Researcher: How does a nanobody grip a largely helical surface where small hydrophobic side chains lie among charged ones? The target is 4a-hydroxytetrahydrobiopterin dehydratase from an Actinomycetes bacterium.

Target sequence: MSSAAPLSHEVIDAALADSPWVRDGDVMTLTKTCGSFPESLGFVVAVGAIAESLDHHPDIAIAYTKVTLRVSTHDAGALTEKDLELAARVDKLA

Starting nanobody: QVQLQESGGGSVQPGGSLTLSCAASGYISDDYIVGWFRQAPGKENEGVAAINIKKDKTTYADSVKGRFTISRDNAKDTVYLRMNSLKPEDTAIYYCASLQHNPRTGRYSLYWGQGTQVTVSS

The two are predicted to dock like this:
Amino acid sequence: MSSAAPLSHEVIDAALADSPWVRDGDVMTLTKTCGSFPESLGFVVAVGAIAESLDHHPDIAIAYTKVTLRVSTHDAGALTEKDLELAARVDKLA
Amino acid sequence: QVQLQESGGGSVQPGGSLTLSCAASGYISDDYIVGWFRQAPGKENEGVAAINIKKDKTTYADSVKGRFTISRDNAKDTVYLRMNSLKPEDTAIYYCASLQHNPRTGRYSLYWGQGTQVTVSS
């Protein structure tokens, strides 16, 4: 398969072992509390660069020092390796 | 290139057992997940079980918990699905798939087997 394919919840949950990302249905969510508002903005910018390089973008919410990322592969109706690639790259920012 | 070959399928009566194998070659690291999927006639693919090889974490679909066990061969890149207490609704083509993670690039590569038939009927 050369394009993104639906991954089962079992595969996603196995891939997220020890990851701070949480699966809820067909959405993966990360919540991060940063040390300051500038740090939360910096984190969002770094996530934005990753998302742009992968052409796969999460929903991003900032509430002061709390950043919430939500990602899914909407056109597949499921989670795919694109969601896992984004999560893995974001995890390396910490 | 990772290549996968399923084996161990066949016909059994309800309540019987089968063990499927997913033999792999061409892995470049231990950072991968192997998943079992199945497709019954007229139905969508559904996940059955998965194992994270690096972290030794297993997951199961609710429909197979307590009946199926996923495991691995220590040295030979073979993953097993032991299926006990088989039911007619377990009848399907069973596929293994491998999701290889490159920790340097963050990229995942997905590889599929050809499938093996499991038939459970009286």
């Amino acid at each position: 398969m050369s394009s993104a394919a639906p991954l089962s919840h079992e595969v996603i949950d196995a891939a997220l072992a020890d990851s701070p990302w949480v699966r809820d249905g067909d959405v993966m969510t990360l919540t991060k509390t940063c040390g300051s508002f500038p740090e939360s903005l910096g984190f969002v910018v770094a996530v934005g660069a990753i998302a742009e390089s992968l052409d796969h973008h999460p929903d991003i919410a900032i509430a002061y020092t709390k950043v919430t990322l939500r990602v899914s592969t909407h056109d597949a109706g499921a989670l795919t390796e694109k969601d896992l690639e984004l999560a893995a790259r974001v995890d390396k920012l910490a | 290139q990772v290549q996968l070959q399923e084996s161990g399928g066949g016909s059994v009566q309800p309540g019987g057992s089968l063990t499927l194998s997913c033999a792999a070659s061409g892995y470049i690291s231990d950072d991968y997940i192997v998943g079992w999927f199945r497709q019954a006639p007229g139905k969508e693919n559904e996940g059955v079980a998965a194992i994270n090889i690096k972290k030794d974490k297993t997951t199961y679909a609710d429909s197979v918990k307590g009946r199926f066990t996923i495991s691995r061969d220590n040295a030979k890149d073979t993953v097993y699905l032991r299926m006990n207490s088989l039911k007619p609704e377990d009848t399907a083509i069973y596929y293994c798939a491998s999701l290889q993670h490159n920790p340097r690039t963050g990229r995942y590569s997905l590889y599929w087997g050809q499938g093996t038939q499991v038939t459970v009927s009286s």

Modeller: Every structure and binding verdict here is a prediction from a modelled interface, not a measurement. Numbering runs sequentially along each chain, without an antibody scheme. Initially, the binder's CDR1 and CDR2 loops meet the target from E10 to A17, while Y108 in CDR3 lies against target E81, L84 and E85.

Researcher: What does I33V+L110R do?

Modeller: Computed binding goes up. In CDR1, V33 keeps target A14 and A15 and adds V11. In CDR3, L110 only grazes target A5 and L7, whereas arginine rests on both, hydrogen-bonds to the A5 backbone and forms a salt bridge with E81. Its long stem and charged tip seem suited to this mixed patch, though either replacement could contribute. This becomes the running best.

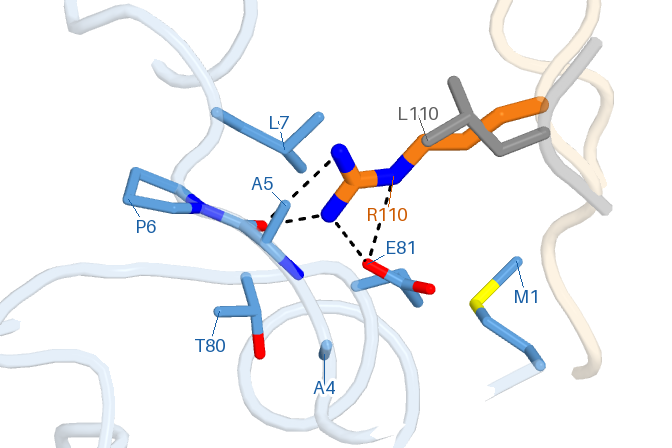
L110R near target A5, L7 and E81, with the old side chain gray, the new one orange and target residues blue. The close-ups each come from a single predicted structure, whose polar contacts are dashed; the discussion ignores those that don't recur across predictions.

Researcher: And Q100E+G106L, in CDR3?

Modeller: It ranks higher and is carried forward. Binder position 100 has no lasting contact either way, but L106 reaches target A88, R89 and K92, where glycine merely brushes E85. Packing along those hydrocarbon stems plausibly outweighs the loss of binder R107's salt bridge and the backbone hydrogen bonds from P103 and Y108.

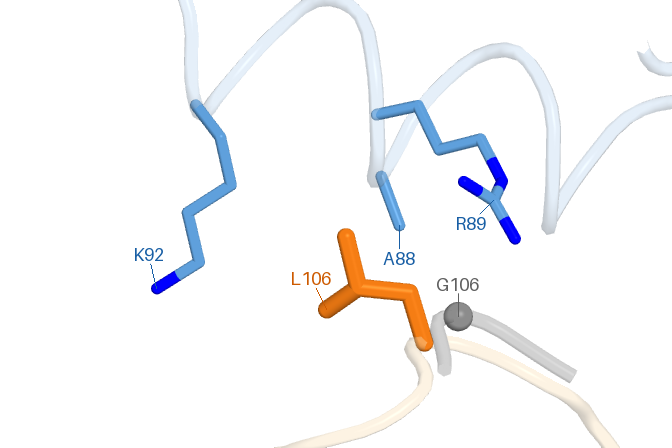
G106L beside target A88, R89 and K92.

Researcher: How does I51V+Y108L fare?

Modeller: It is predicted to bind far more weakly. Binder position 51 hardly meets target A14 in either form. L108 retains tyrosine's partners, target E81, L84 and E85, and even adds a backbone hydrogen bond to E85. The broad ring may matter, but the contacts don't explain the drop.

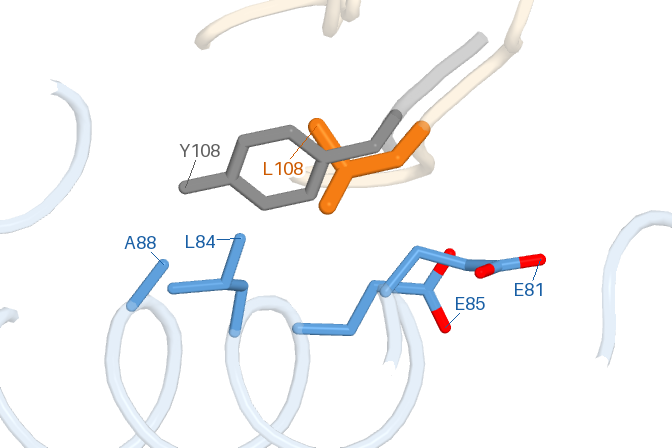
Y108L against target E81, L84 and E85.

Researcher: What about N52V+T59K+L106A?

Modeller: Computed binding falls sharply. In CDR2, N52 and T59 hydrogen-bond to the target backbone at A14 and E10, respectively; their replacements keep the packing without those bonds. Binder A106 retains target R89 but loses A88 and K92. Any of these losses could contribute.

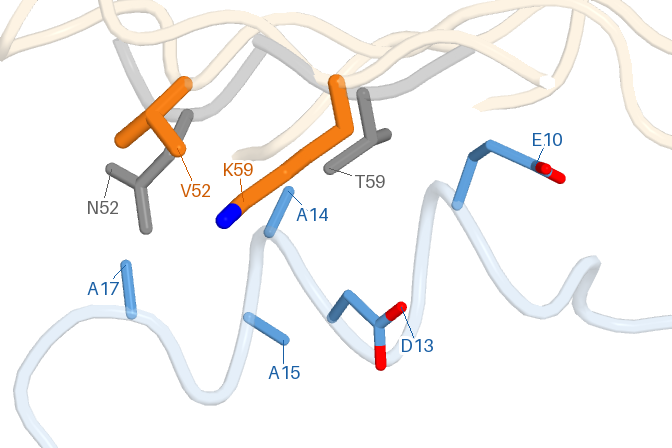
T59K and N52V near target E10, D13 and A14.

Researcher: What comes of K57R+R110L?

Modeller: It ranks about level, so the running best stands. In CDR2, R57 stays on target A17 and gains a salt bridge with D18. Binder L110 keeps target L7 but gives up A5 and E81. The gain and loss may cancel.

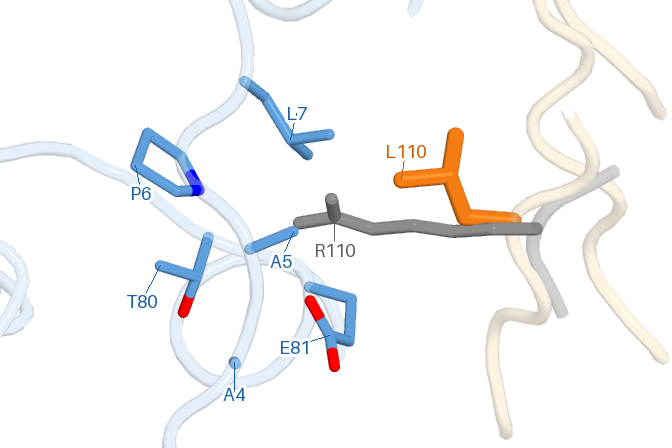
R110L near target A5, L7 and E81.

Researcher: And A50R+N52M+Y108K?

Modeller: That is computed to be strongly unfavorable, and no reliable binding arrangement emerges. In the running best, binder A50 sits against target E10 and V11, so arginine may not fit. The design also removes N52's amide and Y108's ring, leaving the cause unresolved.

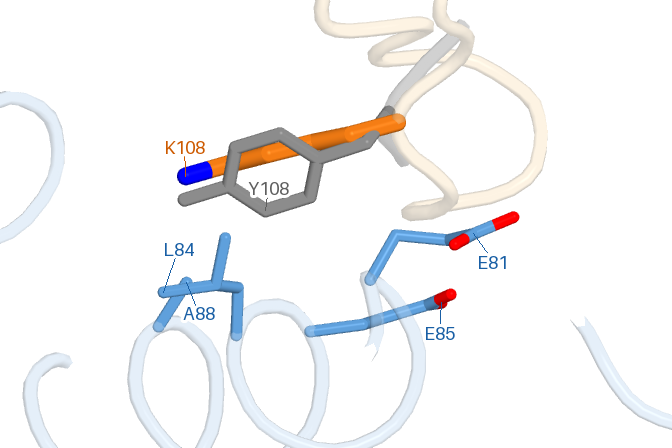
Y108K laid onto the earlier design's pose, beside target E81, L84 and E85.

Researcher: How does N52H+T59R+T105A compare?

Modeller: It ranks far lower. Binder H52 and R59 still touch the helix but lose the hydrogen bonds to the target backbone at A14 and E10. In CDR3, position 105 loses its backbone bond to target R89. Histidine and arginine can both donate hydrogen bonds, so side-chain geometry probably matters beyond polarity alone.

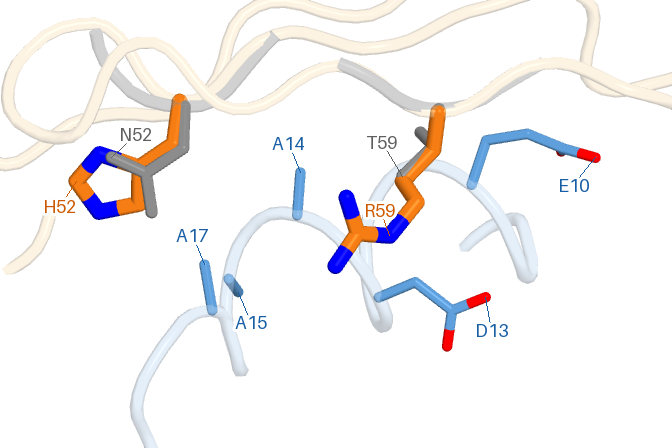
T59R and N52H beside target E10, D13 and A14.

Researcher: What happens with L99R+R110G?

Modeller: Predicted binding is much weaker, with no trustworthy pose. Binder L99, in CDR3, lightly touches target L7, V11, E81 and L84, a mostly hydrophobic neighborhood that may resist a buried charge. Glycine also removes the side chain linking binder position 110 to target A5 and E81.

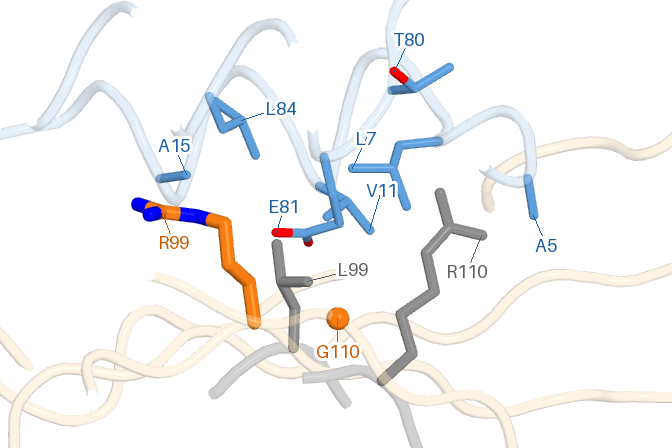
R110G and L99R with target A5, L7, V11, E81 and L84.

Researcher: And S109P+R110L?

Modeller: Computed binding goes down. Binder L110 again keeps only target L7, this time without a new salt bridge elsewhere to compensate. Position 109 makes no persistent contact before or after, although proline could constrain the binder's loop.

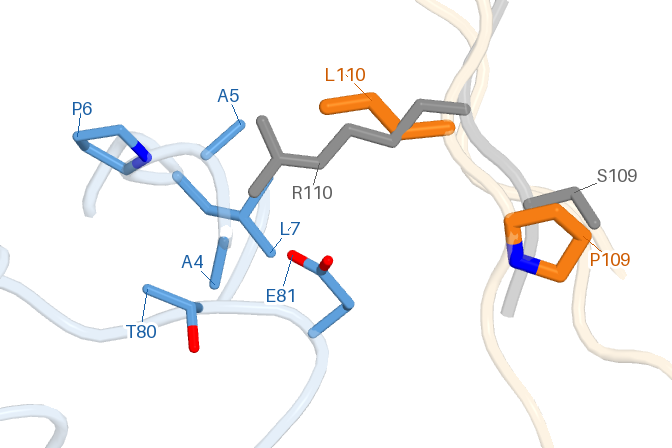
R110L and S109P near target A5, L7 and E81.

Researcher: What does K55F+K57V do in CDR2?

Modeller: Predicted binding is essentially unchanged, and neither replacement is kept. Both positions still lie against target A17, and F55 adds target D18. The lysines' charges appear dispensable here.

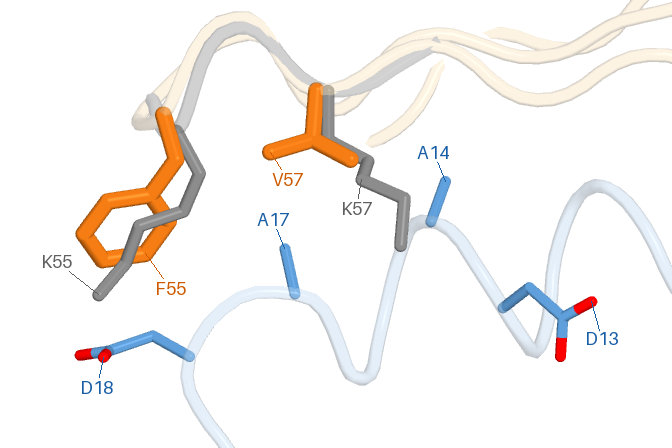
K55F and K57V beside target A17 and D18.

Researcher: How about H101F+R107N+S109K in CDR3?

Modeller: It is predicted to bind more tightly and becomes the running best. Binder R107 puts a positive charge near target R89; asparagine instead hydrogen-bonds to R89 and rests against E85. Binder F101 settles onto target A88, which histidine only skims, while K109 finds no steady partner. The backbones of binder L106 and Y108 also gain bonds to target R89 and E85. Reduced repulsion and closer packing probably both help.

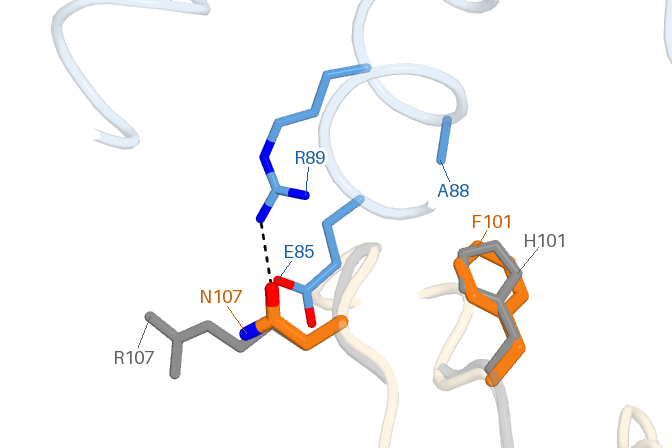
R107N and H101F with target E85, A88 and R89.

Researcher: What follows from L106R+Y108R?

Modeller: The design ranks much lower. Binder R106 trades leucine's packing for a like charge beside target R89. R108 forms a salt bridge with target E85 but loses E81, and neighboring binder residues F101, T105 and N107 shed contacts. The new charge pair apparently cannot repay that disruption.

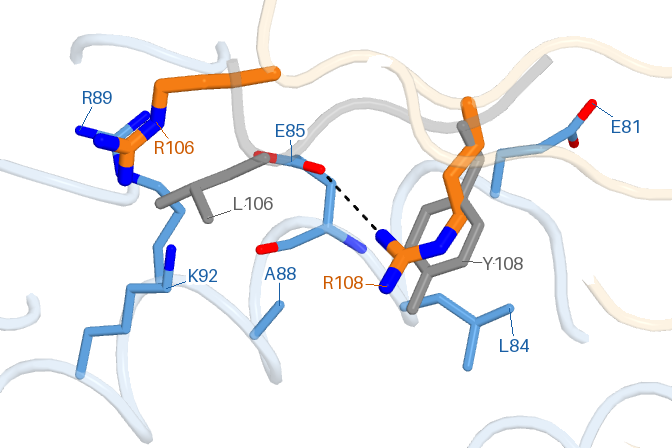
Y108R and L106R near target L84, E85, R89 and K92.

Researcher: And S29N+L106G+R110E?

Modeller: Computed binding drops steeply. Position 29, in CDR1, has no stable target contact either way. Binder G106 loses target R89 and K92, nearby hydrogen bonds to R89 disappear, and binder E110 faces target E81 with the same charge. Lost packing and repulsion are both likely costs.

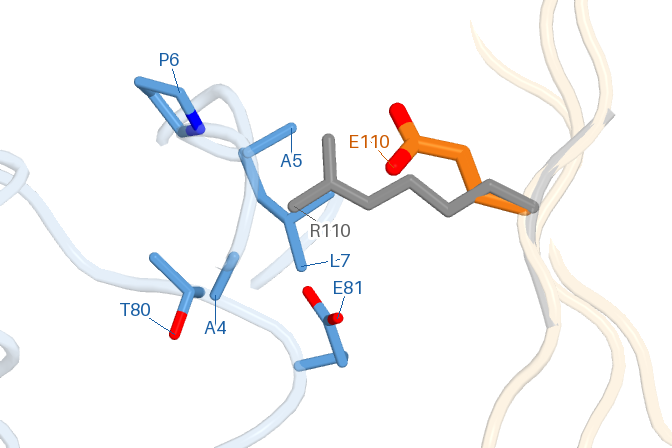
R110E beside target A5, L7 and E81.

Researcher: Where does G35L+L99G+L106M land?

Modeller: It ranks far lower, and its placement is too uncertain to read contacts from. In the running best, CDR1's G35 just reaches target V11, so leucine might crowd it. Removing the binder's L99 side chain or changing L106 could also unsettle CDR3.

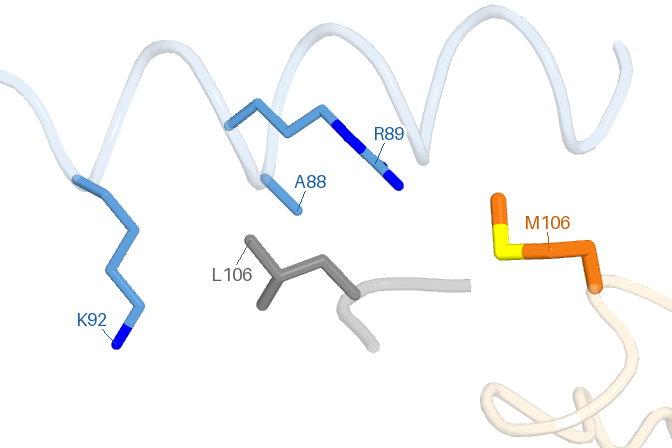
L106M laid onto the earlier design's pose, near target A88, R89 and K92.

Researcher: What about G35F+T59Y?

Modeller: The pair is computed to be highly unfavorable. The nanobody shifts: its F35 meets target V45, and Y59 only brushes target P38, abandoning threonine's contacts with E10, D13 and A14. Binder V33 and K57 lose target V11 and A17. The original arrangement may lack room for one or both rings.

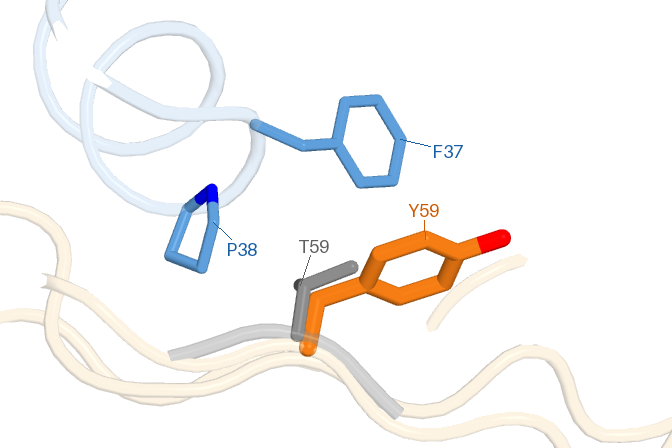
T59Y near target F37 and P38, with the old binder laid onto the new pose.

Researcher: How does I51A+R110K do?

Modeller: Computed binding holds about steady, so the running best stays. Binder position 51 remains marginal to target A14. K110 loses target L7 but preserves the E81 salt bridge and A5 backbone bond, and adds a bond to the S3 backbone. Lysine seems able to do much of arginine's job.

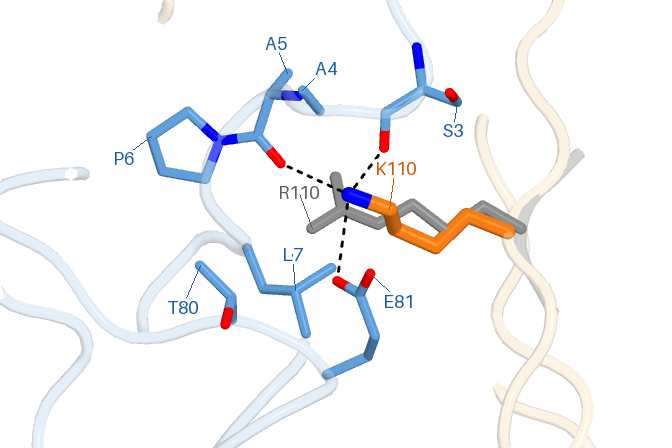
R110K with target S3, A5, L7 and E81.

Researcher: And L106V+R110M?

Modeller: It is predicted to bind more weakly. Binder V106 contacts target A88, R89 and K92 but lacks the backbone bond to R89. M110 keeps only target L7, and binder Y108 loses target E81. The missing polar interactions may explain the decline, though the replacements aren't separated.

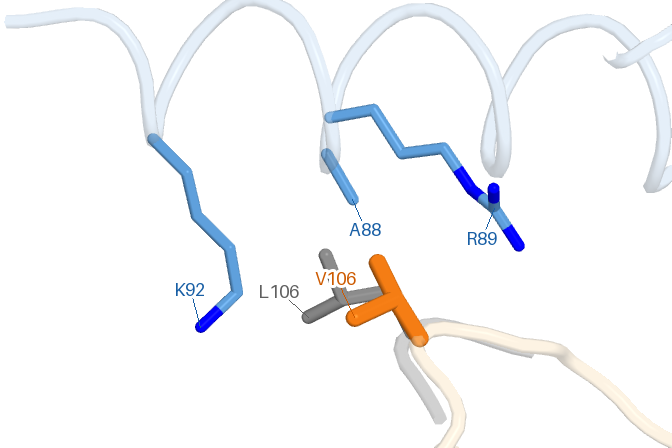
L106V beside target A88, R89 and K92.

Researcher: Which design is best overall?

Modeller: The one carrying I33V+Q100E+H101F+G106L+R107N+S109K+L110R. It ranks far higher than the start, with a confidently predicted interface.

Its sequence: QVQLQESGGGSVQPGGSLTLSCAASGYISDDYVVGWFRQAPGKENEGVAAINIKKDKTTYADSVKGRFTISRDNAKDTVYLRMNSLKPEDTAIYYCASLEFNPRTLNYKRYWGQGTQVTVSS

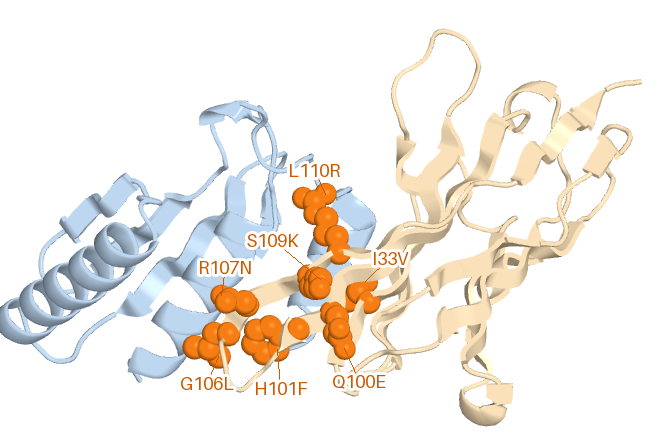
The whole final complex, target pale blue and binder pale orange, with side chains that differ from the start as orange spheres.

Researcher: What does this target want from a binder?

Modeller: The replacements come in groups, so individual preferences are inferences. Against the target's E10 to A15 helix, the predictions favor compact binder residues: V33, G35 and A50 for fit, and N52 and T59 for hydrogen bonds to the backbone. Binder positions 51, 55 and 57 appear tolerant.

In CDR3, they favor hydrophobic F101 and L106 against target A88, R89 and K92, neutral polar N107 beside target R89, and aromatic Y108 across target E81, L84 and E85. Binder position 110 prefers arginine or lysine, reaching target E81 and the A5 backbone.

They argue against bulk at binder positions 35, 50 and 59, losing N52 or L99, positive charge next to target R89, and negative charge next to target E81.